# Side-chain substitutions in a minibinder against a MarR regulator

The target is a DNA-binding MarR family transcriptional regulator from Novosphingobium.

Target sequence: MDALVDAEAESFRIAKALYALRRRRDGVTPVKGLFGEPAWDILLDLYIAHKRGTELQVSSVCLEAGVPSTTILRWIARLEREGLLYRQADTGDLRRRYVRLTDDGLAMMRNILGAIGTL

Starting binder sequence: SLSFKEIIRILAERLDAFGREQRAKYERDRASGRVSPRELRGQAFFLWLLSEFVREYRILARRQ

Co-folded model of the target and the binder:
């Protein structure tokens, strides 16, 4: 099997494990959203959506995190300025926007997940 | 198989090690004078993201 295919499958497995750990973290944390910035949660949601071939609307990002929507929007804007994600308007409803990782955002996530390695 | 607590500790340790490698790279790039300010700002933001990861998983590991 191609080493690149193996690495991609492992990165997806790790991202899913991190997602599961994030949900457990939320269960043991008495105040949701208290752990600093939601940037990581946003990036994980987008990476998992990318691997699943699904689209995320801005309104759907980190719904379960308990963070105010204005805070999520601020961090989406910050991550967009950093070149890690972009927003794309729905052609049929300009008030709806989707969020996707850029190529740089995907590369960054693969580097982080690859550095974690096999669990 | 590893317990949940052990997995969290391993994640924190590996992310912390990766963060140290990336900080060393950042310091070399900054000292070289050959890397653009924009790229250096991107690296600094990346270091901050990694530090948030490590902090969150260390907190989670202590609560287990």
């Amino acid at each position: 099997m191609d080493a690149l295919v193996d690495a991609e499958a492992e990165s997806f497995r790790i991202a899913k494990a991190l997602y599961a750990l994030r949900r457990r973290r939320d269960g043991v944390t008495p105040v949701k959203g208290l752990f600093g910035e939601p940037a990581w949660d946003i990036l994980l949601d987008l990476y998992i959506a990318h691997k699943r071939g699904t689209e995320l609307q801005v309104s759907s990002v980190c719904l379960e995190a308990g963070v105010p929507s204005t805070t999520i929007l601020r961090w989406i804007a910050r991550l967009e300025r950093e070149g890690l994600l972009y927003r794309q308007a729905d052609t049929g409803d300009l008030r709806r926007r989707y969020v996707r990782l850029t190529d740089d955002g995907l590369a960054m996530m693969r580097n982080i997940l690859g550095a974690i390695g096999t669990l | 198989s590893l317990s949940f607590k052990e997995i969290i500790r391993i994640l924190a340790e590996r992310l912390d090690a990766f963060g140290r490698e990336q900080r060393a790279k950042y310091e070399r790039d900054r000292a070289s004078g050959r890397v653009s300010p924009r790229e250096l700002r991107g690296q600094a933001f990346f270091l901050w993201l990694l530090s948030e990861f490590v902090r969150e998983y260390r907190i989670l590991a202590r609560r287990q």

All structures and outcomes here are a model's predictions, plausible but not confirmed by measurement.

## The middle of the interface and its rim

The starting binder is the first template, the design against which a variant is compared. Substitution F53→Q, in binder helix 2, replaces a ring that rests against target W40 and I112. Predicted affinity increases, and the variant becomes the template. Q53 still touches target W40, which binder L49 now reaches too. The site probably suits a flexible polar side chain better than a bulky ring.

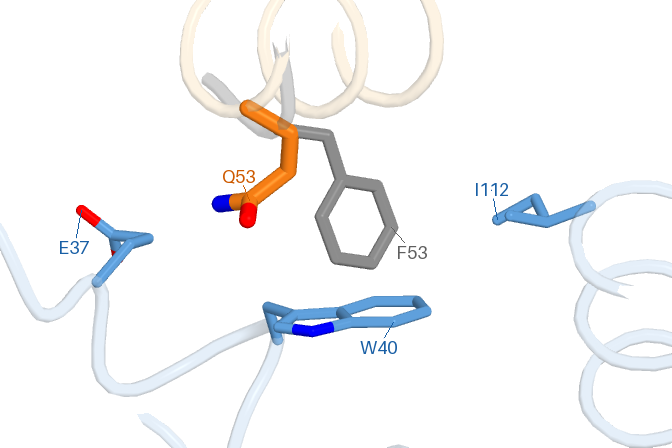
F53→Q near target E37, W40 and I112, with the old side chain gray, the new one orange and target residues blue. In every panel, a dashed line is a polar contact in that particular model; the text follows the consensus of the predictions, so the two can differ.

Binder R38 hydrogen-bonds to the backbone of target R81, and R38→S shortens it. The variant scores far below the template and is discarded. The model can no longer place the binder reliably. Serine is presumably too short to stand in for arginine, whose long reach may help orient helix 2.

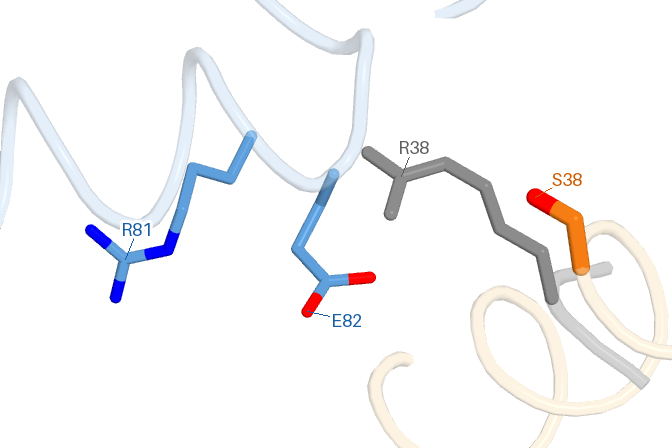
R38→S beside target R81 and E82.

R14→P/L15→G/L49→Q/L50→I alters both helices. Binder R14 and L15 touch target I116, and R14 hydrogen-bonds to the target backbone at I116 and T118. Binder L49 meets target A39 and W40, while L50 meets target I112. The combination is computed to be strongly unfavorable, with no dependable binding geometry, and the template stands. Proline and glycine tend to destabilize helices, and glutamine brings polarity to a nonpolar contact, but these possible causes cannot be separated.

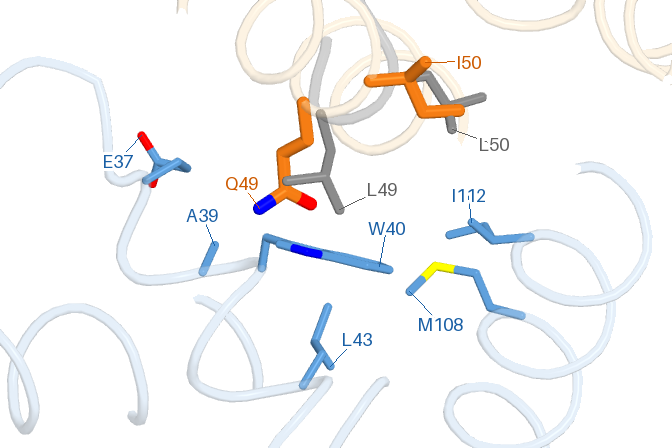
L49→Q/L50→I superimposed on the template's pose, near target A39, W40, L43, M108 and I112.

F46→M exchanges a binder ring lying against target M108 and I112 for an unbranched chain. The variant outperforms the template in silico and replaces it. M46 keeps both partners, and binder R38 gains a salt bridge to target D104, although binder F45 leaves target W75. Flexible methionine may fit this nonpolar surface more easily.

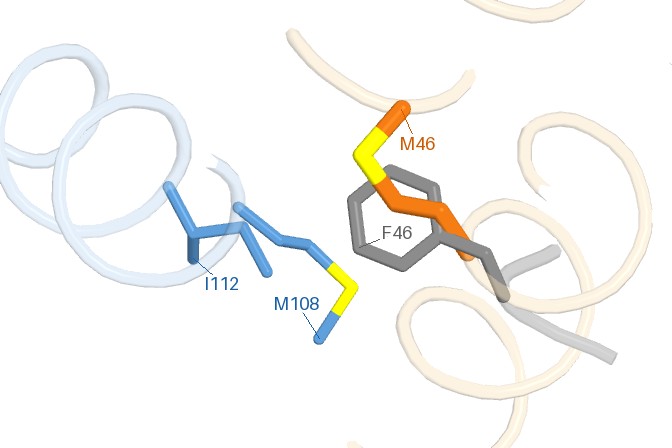
F46→M against target M108 and I112.

In F45→W/E56→W, the original phenylalanine contacts target R78, L79, E82 and L84, and the glutamate touches target F35. Predicted affinity decreases, so neither substitution is kept. Binder W45 reaches target W75 and hydrogen-bonds to E82 but loses L84, while binder W56 covers target T29 and F35. The hydrogen bond from binder Y57 to target W40 disappears, suggesting that the added bulk shifts helix 2.

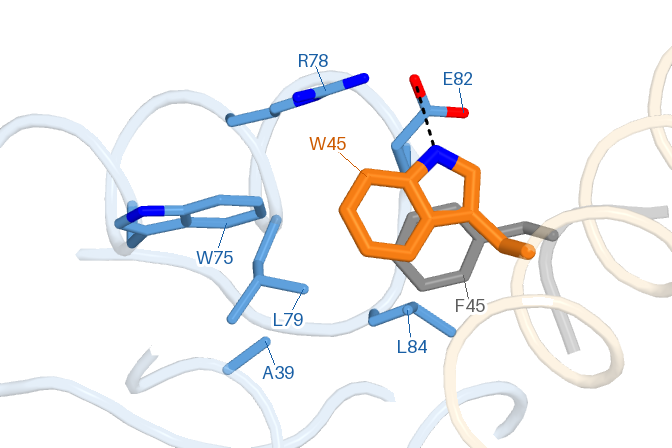
F45→W among target W75, R78, L79, E82 and L84.

## The nonpolar face of helix 1

I8→S/L11→V shrinks binder I8, which touches target L21, and binder L11, which touches target L18 and I116. The pair is computed to be favorable and is carried forward. S8 only grazes target L21, whereas V11 retains its partners and adds target L119. Less bulk may let helix 1 settle more comfortably, though either substitution could be responsible.

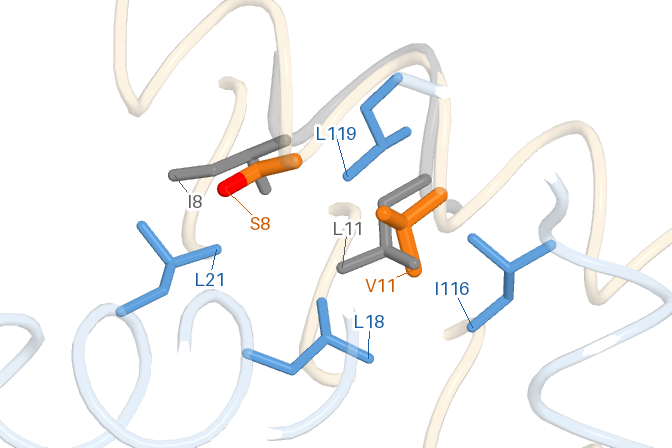
I8→S/L11→V facing target L18, L21, I116 and L119.

## Helix 2 and the flanks of the site

R63→L replaces a binder arginine that has no lasting contact with the target. Predicted affinity is essentially unchanged, and the template keeps R63. The leucine leans on target F35 and binder I59 reaches target L34, but binder Q53 loses a hydrogen bond to target E37. The gains and the loss may cancel.

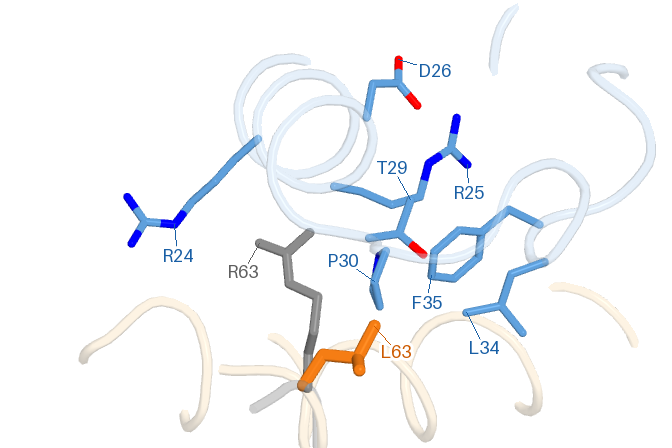
R63→L near target R25, P30, L34 and F35.

F45→H/L60→I changes the binder ring beside target R78, L79, E82 and L84, along with a leucine resting on target R25. This variant underperforms by a wide margin in silico and is dropped. I60 preserves the contact with target R25, but H45 retains only target E82, to which it hydrogen-bonds. Lost nonpolar contact at position 45 is a plausible cause, although the isoleucine may contribute.

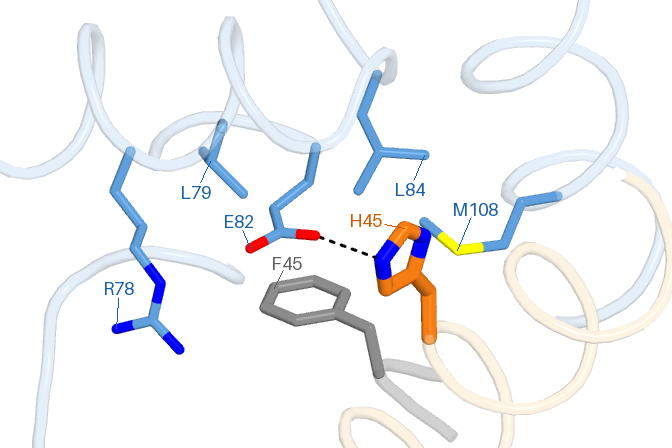
F45→H beside target R78, L79, E82 and L84.

Binder E56 only brushes target G36 in the present template, and E56→D shortens it by a methylene group. The variant scores level with the template and is not adopted. D56 touches target F35 and hydrogen-bonds to the G36 backbone. The loss of the bond between binder Q53 and target E37 may offset these additions.

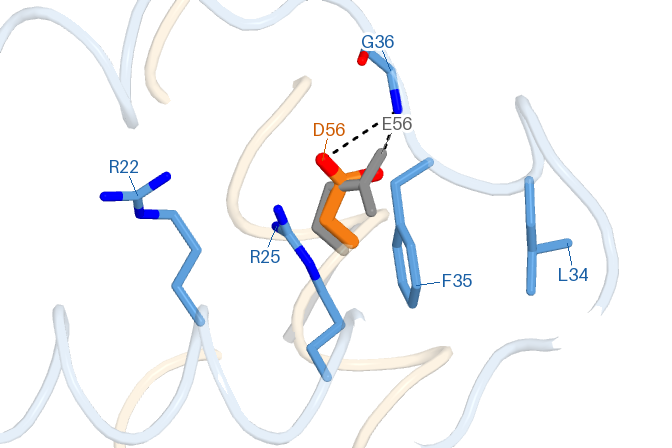
E56→D near target R22, R25, F35 and G36.

R55→S removes a charge from a binder position with no steady partner on the target. Predicted affinity hardly moves, and R55 stays. Serine finds no partner either, so the position seems to contribute little to the interface.

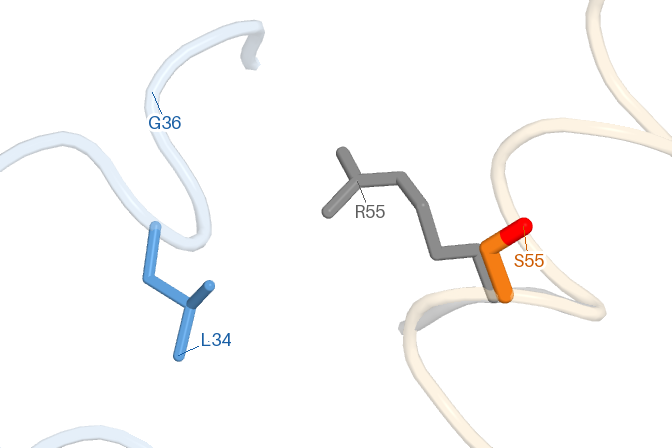
R55→S with target L34 and G36.

F4→E/F45→H replaces binder F4, which lies against target L21 and R24, and binder F45, still beside target R78, L79, E82 and L84. Predicted affinity decreases sharply, and the template is retained. The model yields no trustworthy arrangement from which to read new contacts. Both variants containing H45 fare very poorly, which casts suspicion on histidine, but neither tests it alone.

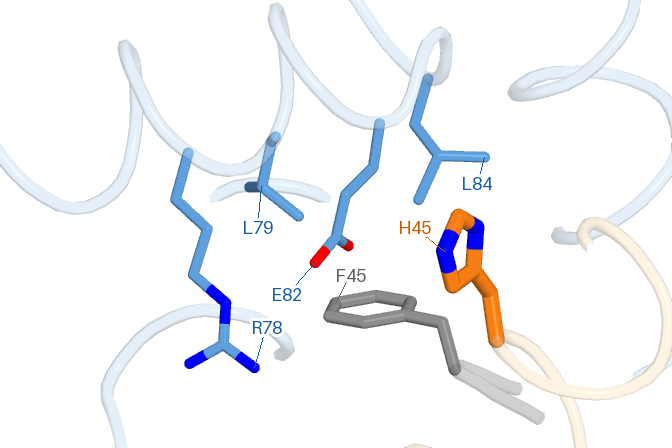
F45→H with target R78, L79, E82 and L84.

## Around target L21, R22 and F35

F4→D/I10→Y/L60→M/R63→L alters both ends of the binder. Beforehand, F4 contacts target L21 and R24, I10 skims target L119, L60 touches target R25, and R63 lacks a stable partner. The variant scores above the template and takes its place.

Binder D4 stays against target L21 and forms a salt bridge with R24. Binder Y10 lies on target L119 and takes over the backbone hydrogen bonds to I116 and T118 from binder R14, which turns to the backbone of target A115. Binder M60 spreads across target L21, R22, R25 and F35, while binder L63 meets target P30 and F35. Charge pairing and broader packing probably help, but no single substitution can be credited.

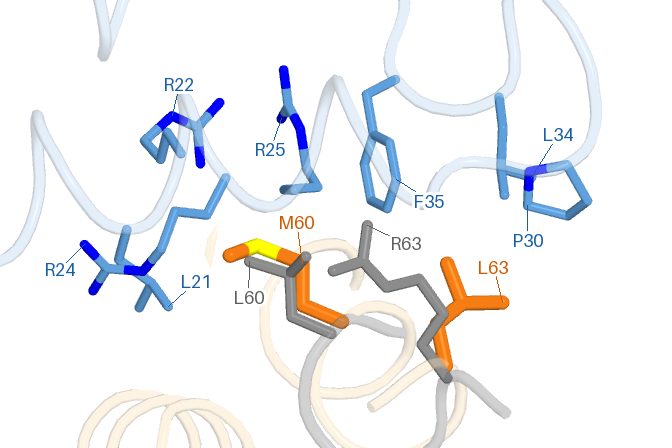
L60→M/R63→L among target L21, R22, R25, P30 and F35.

M60→W puts a large ring where the binder's methionine spans target L21, R22, R25 and F35. The substitution is computed to be neutral, and methionine remains. W60 trades target L21 and R22 for V28, and binder L63 loses target P30. The extra size appears to redistribute contact without improving it.

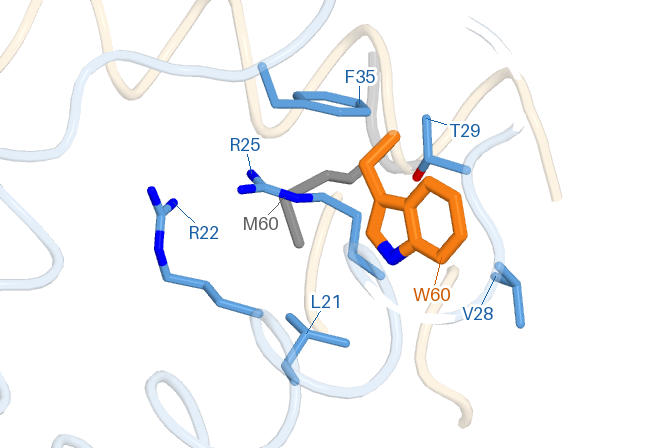
M60→W near target L21, R22, R25, V28 and F35.

D4→K/W48→I reverses the charge of the binder aspartate paired with target R24 and replaces a tryptophan lying against target E37 and W75. The variant scores far below the template and is set aside. K4 still touches target L21 but has no salt bridge, and I48 makes no persistent contact. A positive charge near arginine, the missing aromatic surface, or both could explain the decline.

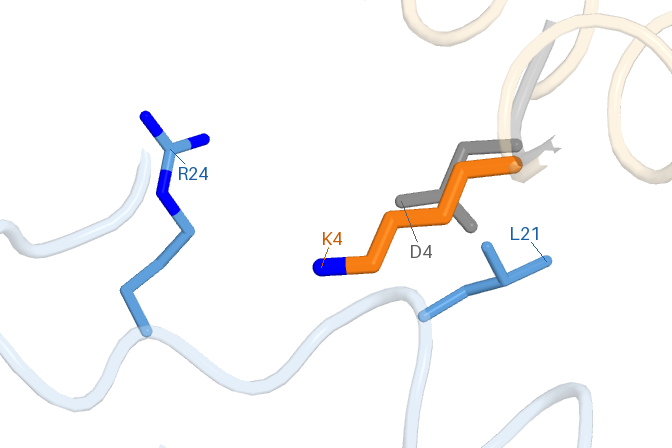
D4→K beside target L21 and R24.

In F18→L/M46→L/E56→D/Y57→F, binder F18 starts against target N111, I112 and A115, and binder M46 against target M108 and I112. Binder E56 pairs with target R22 and R25 and touches F35, while binder Y57 hydrogen-bonds to target W40. The set performs much like the template in silico and is not kept.

The new leucine at 18 loses target N111, while the one at 46 keeps both partners. D56 exchanges target R25 for a bond to the G36 backbone, and F57 moves from target W40 to target L18 and L21. These conservative substitutions may each matter little, or may balance one another.

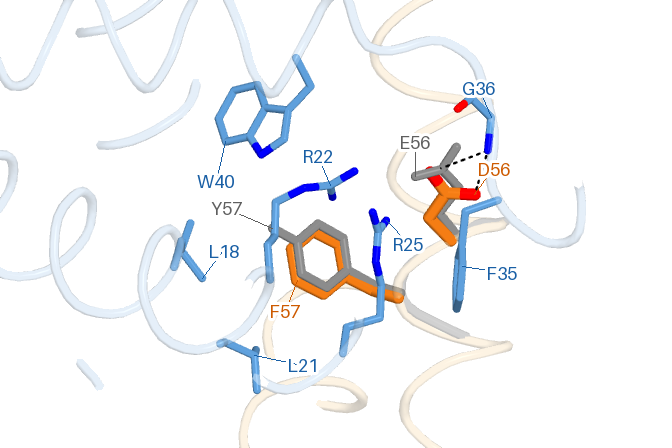
E56→D/Y57→F near target L18, L21, R22, F35, G36 and W40.

Q53→F/M60→L restores starting residues in place of binder Q53, which now hydrogen-bonds to target R22 and touches W40, and binder M60, which spans target L21, R22, R25 and F35. The reversal is computed to be highly unfavorable, leaving the template as it is. F53 touches target W40 but cannot make the hydrogen bond, and L60 reaches only target R25 and F35. Binder E56 also loses its salt bridge to target R25. The result agrees with the earlier preference for glutamine at 53, although position 60 may share responsibility.

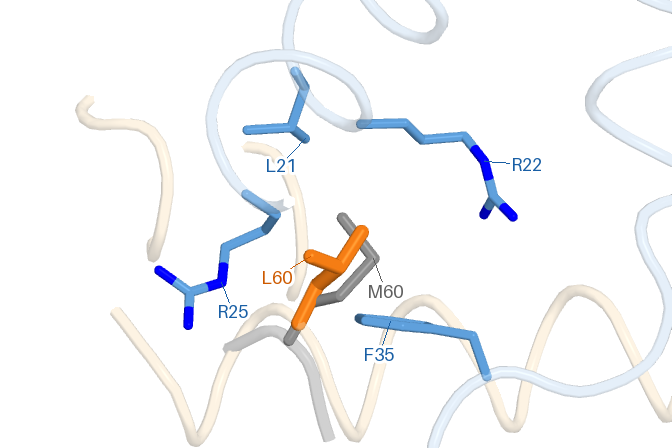
M60→L with target L21, R22, R25 and F35.

S8→Y/F18→L enlarges a binder serine that scarcely reaches target L21 and shrinks the binder side chain on target N111, I112 and A115. The variant underperforms in silico and is not carried forward. Y8 contacts target L21 and hydrogen-bonds to its backbone, but binder M60 loses target L21 and R22, and the new leucine misses target N111. Tyrosine may crowd methionine out of a shared space, though a cost from position 18 is also possible.

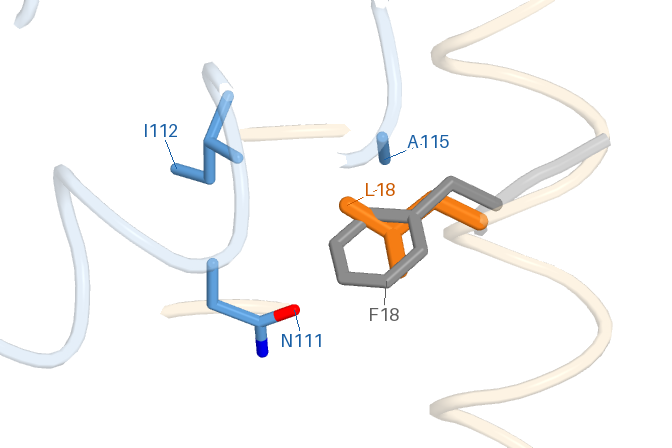
F18→L against target N111, I112 and A115.

E56→D/Q64→F shortens the binder glutamate that pairs with target R22 and R25, and replaces the terminal glutamine, which lightly touches target L21. Predicted affinity increases, and both substitutions enter the template. D56 keeps target R22 and F35, giving up R25 for a hydrogen bond to the G36 backbone. F64 lies across target L21, R24, R25 and V28, where the nonpolar stems of the arginines can support a ring. Since E56→D alone is neutral on an earlier template, phenylalanine is the likelier contributor, but it is not tested separately.

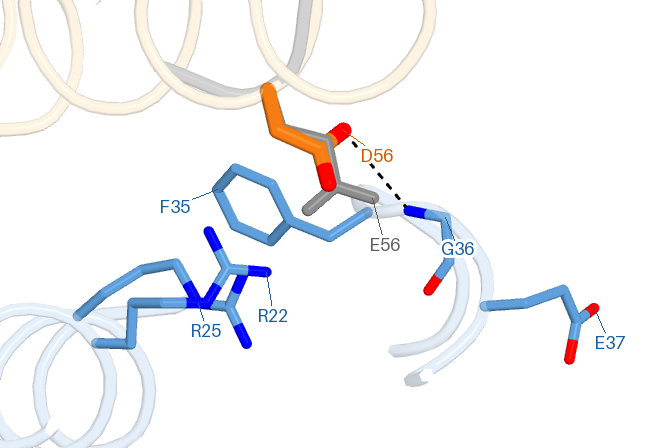
E56→D among target R22, R25, F35, G36 and E37.

## The whole interface

This template is the best design of the series, with predicted affinity far above that of the starting binder.

Final binder sequence: SLSDKEISRYVAERLDAFGREQRAKYERDRASGRVSPRELRGQAFMLWLLSEQVRDYRIMARLF

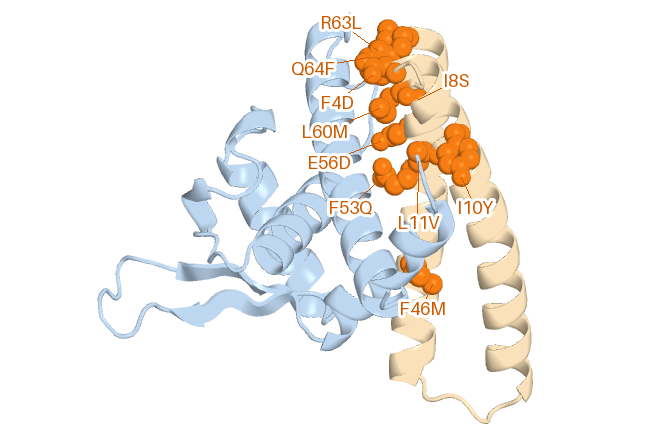
The final complex, with the target pale blue, the binder pale orange and side chains that differ from the start as orange spheres.

The predictions favor two intact helices presenting a broad nonpolar face. Binder V11, L15, F18, M46 and L50 cover the target helix from M108 to I116, with methionine preferred to phenylalanine at 46. Binder F45 sits against target L79 and L84, binder W48 against target W75, and binder L49 and Y57 against target W40. Near the binder's C terminus, the favored combination is flexible M60, aliphatic L63 and aromatic F64, covering target L21, R25, V28, P30 and F35.

Polar side chains are favored where they have partners. These include glutamine at binder position 53 and an acid at 56 near target R22, aspartate at 4 beside target R24, and hydrogen-bond donors at 10 and 14 facing the target backbone around I116. Arginine is strongly preferred to serine at binder position 38, although the final contacts do not show why.

The predictions argue against serine at binder position 38 and phenylalanine at 53. With less certainty, because they appear only in combinations, the things to avoid also include proline or glycine within helix 1, histidine or tryptophan at 45, lysine at 4, a bulky residue at 8 and removal of the ring at 48. Added size or a new hydrogen bond does not by itself raise predicted affinity, so each substitution is best judged together with the contacts its neighbors lose.